# Substitutions in a nanobody against an Alistipes peptidase-domain protein

The target is a peptidase S24/S26A/S26B/S26C domain-containing protein from Alistipes, possibly represented here by a single domain.

Target sequence: MLKESTDATVPHNRIRYWVDVDATAGGITLFDDQVTTKYIDLDIPEFRDCTDAVNLYGDSMLPLYKSGQIIILKEWMESFIDYGNVYLVITKRGNRMVKYLRKGSDAQHVLCVSENKDFDPFEIEKEDILRLYLVKGGISKNTL

Starting nanobody: EVQLVESGGGLVQAGGSLRLSCVASGIAIDILVIAWYRQPPGNERDWVATIHDDEILYADSVKGRFTVSRDNAKNTLYLQMNSLEPEDTATYYCWDVMLQIWGQGTLVTVSS

Structure prediction before any mutation:
Amino acid sequence: MLKESTDATVPHNRIRYWVDVDATAGGITLFDDQVTTKYIDLDIPEFRDCTDAVNLYGDSMLPLYKSGQIIILKEWMESFIDYGNVYLVITKRGNRMVKYLRKGSDAQHVLCVSENKDFDPFEIEKEDILRLYLVKGGISKNTL
Amino acid sequence: EVQLVESGGGLVQAGGSLRLSCVASGIAIDILVIAWYRQPPGNERDWVATIHDDEILYADSVKGRFTVSRDNAKNTLYLQMNSLEPEDTATYYCWDVMLQIWGQGTLVTVSS
């Protein structure tokens, strides 16, 4: 059991950015000499209510989020889904995806919608959801 | 390099017990959101249990029979499997949710 002090001397806006191994392939290095911990603490005042950050891959959220960019996450601890927002969805089948969540066909289902219209919406059972993170924003690098 | 390595699988008679290990390297296991999954022969992977901080969740099919524990000094997650049934036959994997890293798996076979 981890017994850590969470007293007022530690800012609650520390975000764990889980660094992917391929981050160096494009010349982008987020403290490459520190990948032994596999996360980097980010202190971004604008996201003080957030907990984690990961890289997004795939085109399903274009143009809102580009493949490879960092998305900033807040662990969703509520018993309800705030429909119409973008979530990182972790399923009991081991899938991790980023989608808008909308009301499904009934109370047991949720509709997963991509920003990119080339990707068709689909439903999943709420019971299949293992964990949700609300996507609060992102960090992207402009191409030269 | 972060790796997860499972071990402890084998052949066991129904009603028996096994303890699986998932050893992490390259990262401290106590900060991970880590889960056990299993894949029965010819079937899809199924979620077994997840540990996040001190919260442990179990699939209904294993609740009361399987127990997750963590030894931070050994950087190891355990899955204690009791009262095994033939339906528990599967390759068992550990998985880090945030980095999406899977172990190689360890085969558990439960004979009737």

The site centres on a nonpolar surface formed by target Trp18, Ile90 and Tyr133. Around it lie a basic turn from Lys92 to Gly94, the charged residues Glu75, Arg96 and Arg131, and a loop carrying Lys38. The starting binder meets Trp18 with CDR1, Glu75 and Arg131 with CDR2, and the nonpolar surface with CDR3, while its framework Tyr37 and Trp47 hold the turn.

Numbering is sequential along each chain and follows no antibody scheme. Each mutant is made from, and compared with, the incumbent, the best design so far. All structures and binding effects are computational estimates that experiments would have to confirm.

## D30S + Q100R

Combining D30S in CDR1 with Q100R in CDR3 gives a mutant that ranks worse than the starting design. Binder Asp30 has no lasting contact, whereas Gln100 lies against target Arg96 and hydrogen-bonds to it. An arginine there could repel Arg96, but the mutant cannot be placed reliably, so this remains an inference.

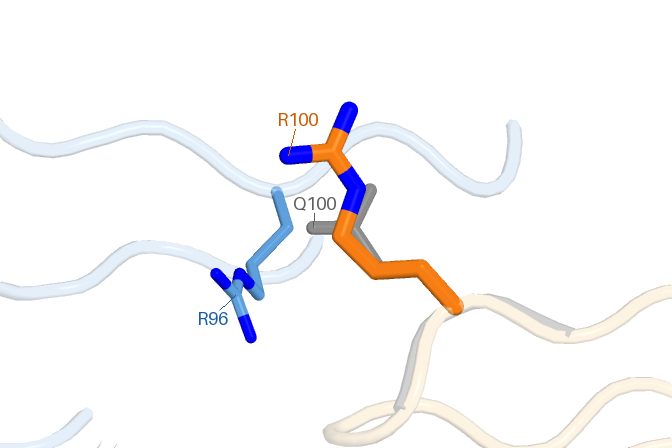
Q100R overlaid on the earlier pose, with the old side chain gray, the new one orange and target Arg96 blue. In every panel, a dashed line is a polar contact in that particular model; the discussion ignores those that don't recur across predictions.

## D54E + Q100R

Paired with D54E in CDR2, Q100R again ranks worse. Binder Asp54 has no consistent partner, and the mutant's binding geometry is uncertain. Suspicion falls on the shared arginine, although neither mutant tests it alone.

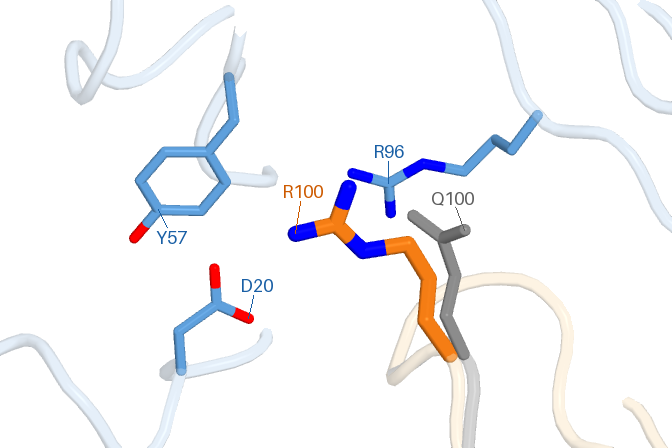
Q100R overlaid on the earlier pose, with target Asp20, Tyr57 and Arg96.

## G26Y + V97L + M98V

Weaker binding is predicted for G26Y in CDR1 together with V97L and M98V in CDR3. In the incumbent, Gly26 grazes target residues 36 to 38 and Val97 rests on target Ile90. Binder Met98 reaches target Trp18, Asp52 and Tyr133, and its backbone hydrogen-bonds to Arg96. A short, branched valine probably cannot match that reach, but with three substitutions and no dependable model of the complex, the cause stays open.

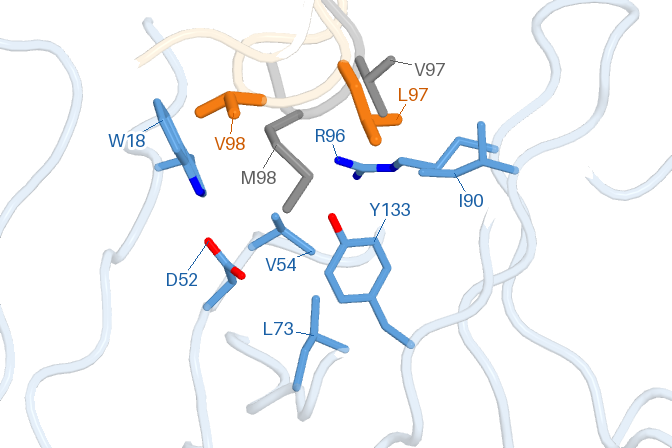
M98V and V97L overlaid on the earlier pose, among target residues including Trp18, Ile90 and Tyr133.

## G26L + D54Y

The mutant carrying G26L and D54Y ranks about level with the starting design, which remains the incumbent. Leucine gives CDR1 a side chain to lay against target Thr36, while binder Tyr54, like the aspartate it replaces, finds no regular partner. An added contact need not bring a net gain.

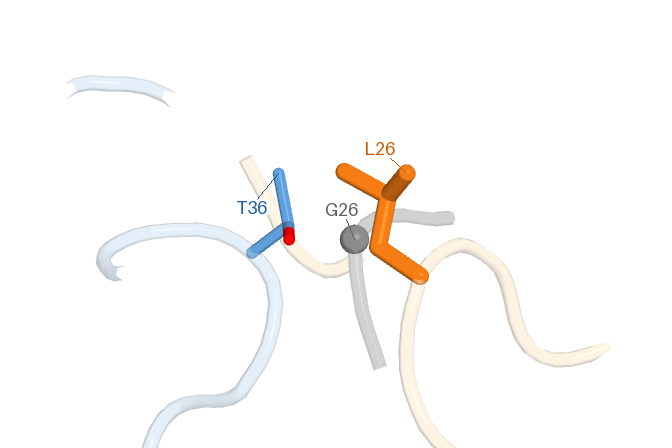
G26L beside target Thr36.

## V33I

On its own, V33I in CDR1 ranks better and becomes the incumbent. Valine brushes target Tyr133; isoleucine, one carbon larger, lightly meets Ile90 and Leu130 instead. The binder also shifts against the target's turn. Its Tyr37 trades a hydrogen bond to the Gly94 backbone for one to the Arg93 backbone, its Trp47 settles against Arg93, and its Thr50 bonds to the Lys92 backbone. Since Ile33 itself makes so little contact, the benefit may come from this reseating.

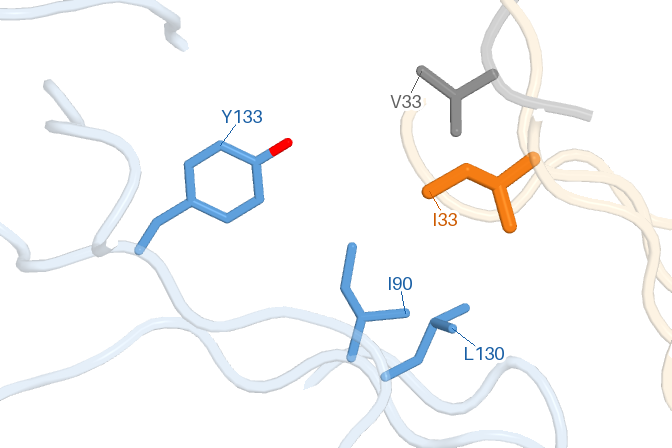
V33I with target Ile90, Leu130 and Tyr133.

## G26L + L57N

With G26L in CDR1 and L57N in CDR2, the nanobody is predicted to bind more tightly, and both substitutions are kept. Binder Leu26 leans on target Lys38, which glycine only skims, and Asn57 preserves leucine's contact with target Lys92. Covering the hydrocarbon stem of Lys38 may help, but neither substitution can be credited separately.

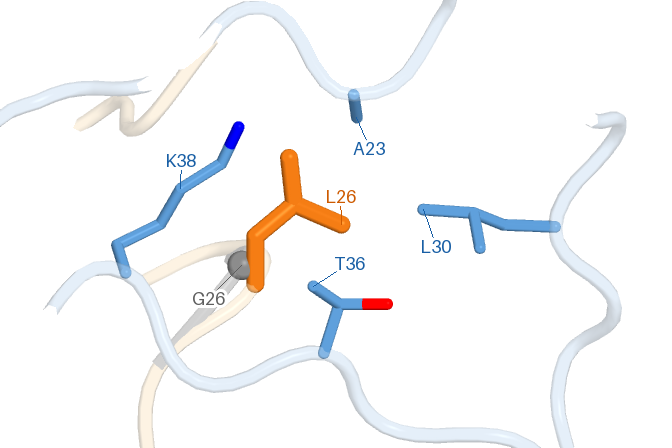
G26L with the old binder overlaid on the new pose, near target Ala23, Leu30, Thr36 and Lys38.

## N57Q + W95Y

N57Q in CDR2 plus W95Y in CDR3 ranks far worse. Binder Gln57 still lies against target Lys92. Binder Trp95, however, hydrogen-bonds to the backbone of target Gly94, which tyrosine scarcely reaches. Contacts from binder Val2 to target Asp20 and binder Gln100 to target Tyr57 also disappear. Loss of the indole is a plausible cause, since tyrosine holds its hydrogen-bond donor in a different place.

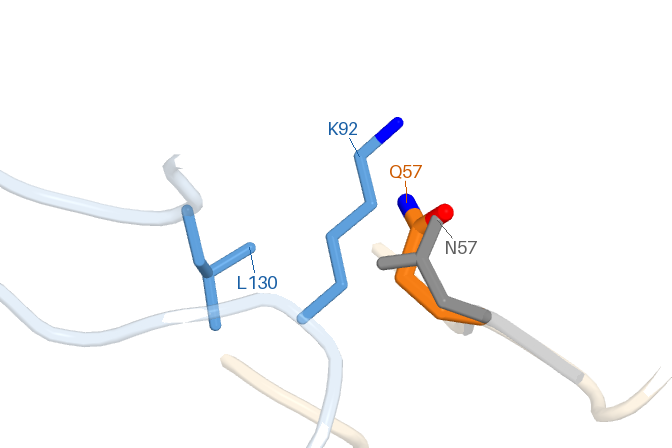
N57Q with target Lys92 and Leu130.

## H52I + V97I

Much weaker binding is predicted when H52I in CDR2 accompanies V97I in CDR3. Binder His52 touches target Leu130 and hydrogen-bonds to Arg131; isoleucine retains only packing against Arg131. Binder Ile97 keeps valine's contacts with target Ile90 and Gly94 and adds Arg96. The lost polar interaction may matter, or the larger CDR3 side chain may fit poorly.

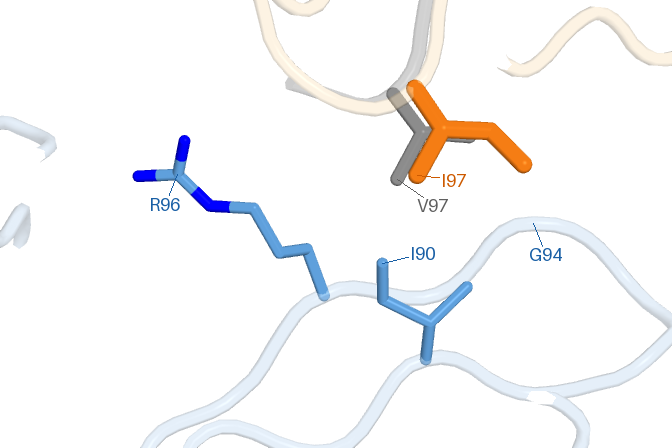
V97I with target Ile90, Gly94 and Arg96.

## D30S + N57E

The D30S + N57E mutant ranks worse. Binder position 30 stays out of contact, while Glu57 leaves target Lys92 for a salt bridge with Arg131. The binder moves, and its Tyr37 and Trp47 lose their hydrogen bond and packing, respectively, with target Arg93, although Tyr37 finds other contacts along the turn. The new ion pair apparently does not repay the rearrangement.

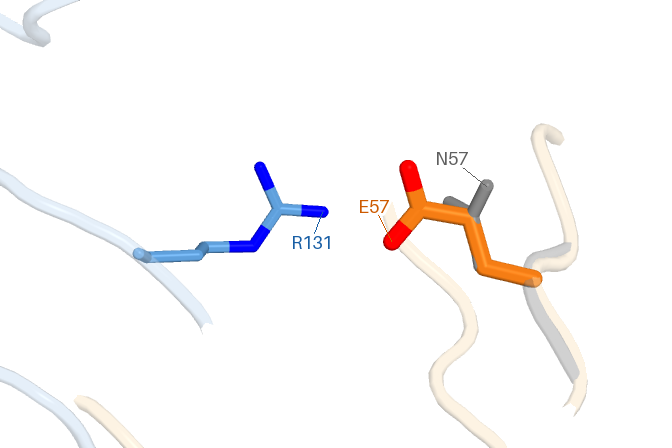
N57E and target Arg131, with the old binder overlaid on the new pose.

## N57S + Q100R

Introducing N57S with Q100R makes predicted binding far weaker. Both positions keep their target neighbours: Lys92 for Ser57, and Tyr57 and Arg96 for Arg100. Yet the pose changes, parting binder Val2 from target Asp20 and binder Leu99 from target Val19. Repulsion from Arg96 would fit all three Q100R mutants, though serine may contribute here.

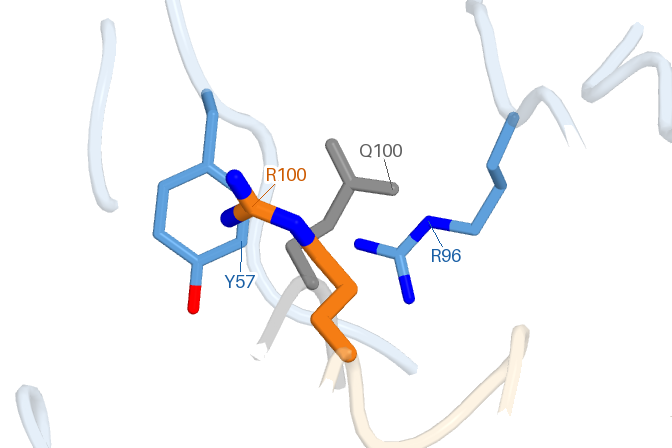
Q100R with target Tyr57 and Arg96.

## L26G + H52F + N57F

Reverting CDR1 with L26G while adding H52F and N57F to CDR2 leaves the ranking essentially unchanged, so the incumbent stands. Glycine gives up close contact with target Lys38. Binder Phe52 lies against target Arg131 without histidine's hydrogen bond, and Phe57 covers both target Lys92 and Leu130. Gains and losses may cancel. The hydrogen bond at position 52 thus seems dispensable in this combination, perhaps because a flat ring also suits arginine.

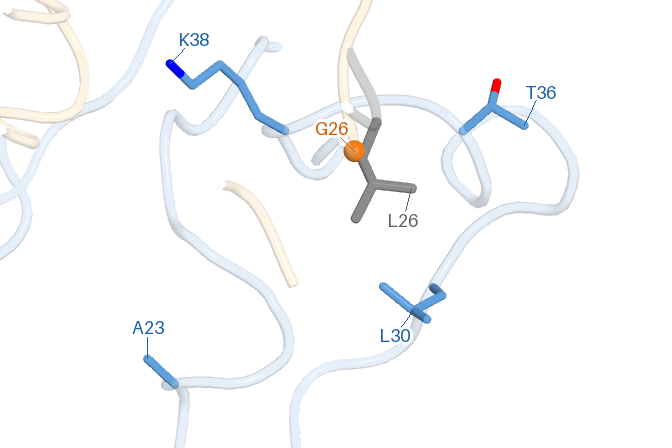
L26G with target Ala23, Leu30, Thr36 and Lys38.

## N57D

The single substitution N57D ranks far worse. Aspartate is nearly the same shape as asparagine, yet it abandons target Lys92 and makes only glancing contact with Arg131. The binder shifts much as it does with Glu57, again losing the Tyr37 hydrogen bond and Trp47 contact with target Arg93. A negative charge at binder position 57 appears to disturb the seating, despite the basic residues nearby.

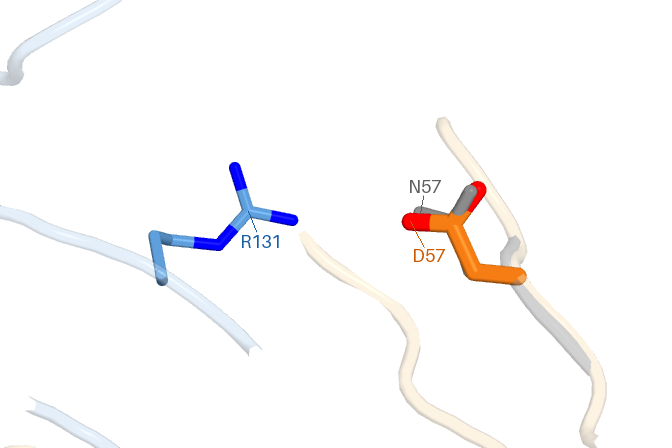
N57D and target Arg131, with the old binder overlaid on the new pose.

## D53R + N57H

Two CDR2 substitutions, D53R and N57H, together rank better and are carried forward. Binder Asp53 has no stable partner, whereas Arg53 forms a salt bridge with target Glu75, though it also approaches the like-charged Arg131. His57 maintains the contact with target Lys92. In CDR1, Ile31 gains target Arg16 and Leu32 gains Trp18. The salt bridge is an attractive explanation, but its effect cannot be separated from that of the histidine.

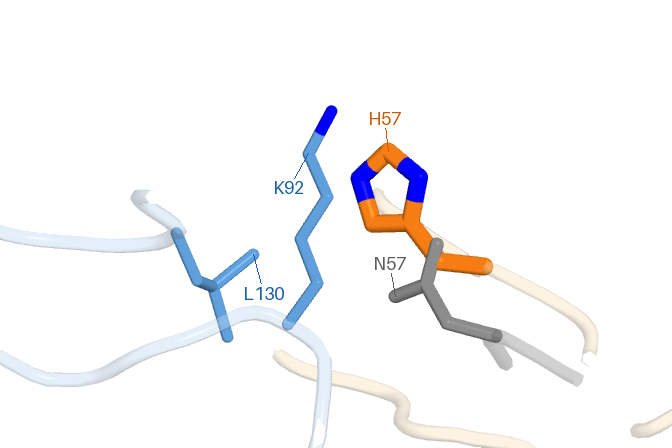
N57H with target Lys92 and Leu130.

## I27D + D30S + L99K

Tighter binding is predicted for I27D and D30S in CDR1 with L99K in CDR3, making this mutant the incumbent. Binder Ile27 rests on target Lys38 and Tyr39, while its replacement merely grazes Thr36. Ser30 remains uninvolved. Lys99 keeps leucine's contacts with target Trp18 and Val19, presumably through its hydrocarbon stem, but leaves Lys38.

These local changes do not explain the improvement. It may arise elsewhere: binder Gln3 gains a hydrogen bond to target Asp20, and binder Met98 and Gln100 now reach target Ile90 and Tyr57, respectively.

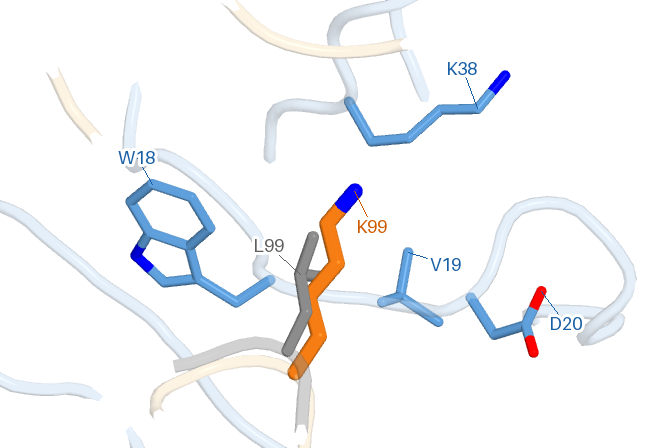
L99K with target Trp18, Val19, Asp20 and Lys38.

## T50D

T50D alone, in CDR2, ranks far worse and is not kept. Threonine hydrogen-bonds to the backbone of target Lys92; aspartate instead forms a salt bridge with Arg131. The binder shifts and picks up some contacts, but its Gln3 loses target Asp20, its Ile33 loses Ile90, and its Tyr37 loses the bond to the Arg93 backbone. As at position 57, an acid drawn toward Arg131 seems to pull the interface out of register.

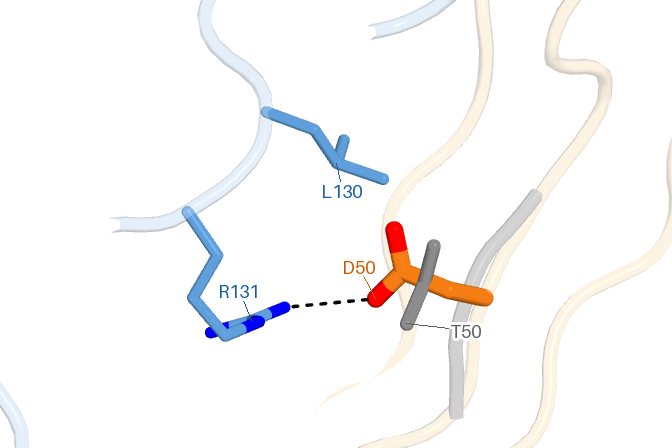
T50D with the old binder overlaid on the new pose, beside target Leu130 and Arg131.

## The resulting design

The best design overall carries G26L + I27D + D30S + V33I + D53R + L57H + L99K. It ranks far better than the starting nanobody, and its interface is predicted with confidence.

Final sequence: EVQLVESGGGLVQAGGSLRLSCVASLDAISILIIAWYRQPPGNERDWVATIHRDEIHYADSVKGRFTVSRDNAKNTLYLQMNSLEPEDTATYYCWDVMKQIWGQGTLVTVSS

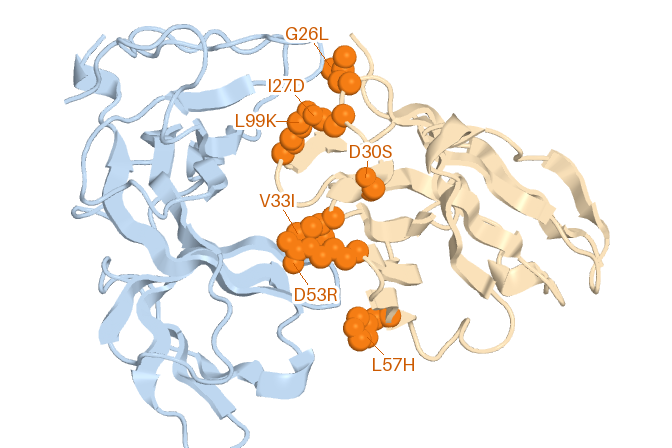
The whole final complex, with the target pale blue, the binder pale orange and side chains that differ from the start as orange spheres.

## What this target wants from a binder

The predictions favor a binder that grips the backbone of the target's Lys92 to Gly94 turn through hydrogen bonds from Tyr37, Thr50 and Trp95, with Trp47 alongside. They also favor nonpolar cover for target Trp18 and Ile90, supplied by binder Ile31, Leu32, Ile33, Val97 and the long side chain of Met98. Of the retained substitutions, only V33I is shown to help by itself.

In CDR2, the preferred pattern is a ring at 52 against target Arg131, an uncharged residue such as histidine at 57 against Lys92, and arginine at 53 facing Glu75. Leu26, Asp27, Ser30 and Lys99 are supported only in combination, and binder position 100 fares best as a neutral glutamine beside target Arg96.

The predictions disfavor acids at binder positions 50 and 57 and, less directly, arginine at 100. Mutants that replace Trp95, Val97 or Met98 also rank worse, though always alongside other changes. Binder Glu55 already pairs with target Arg131 in the final design, and further salt bridges to that residue look unfavorable when they disturb the hold on the turn.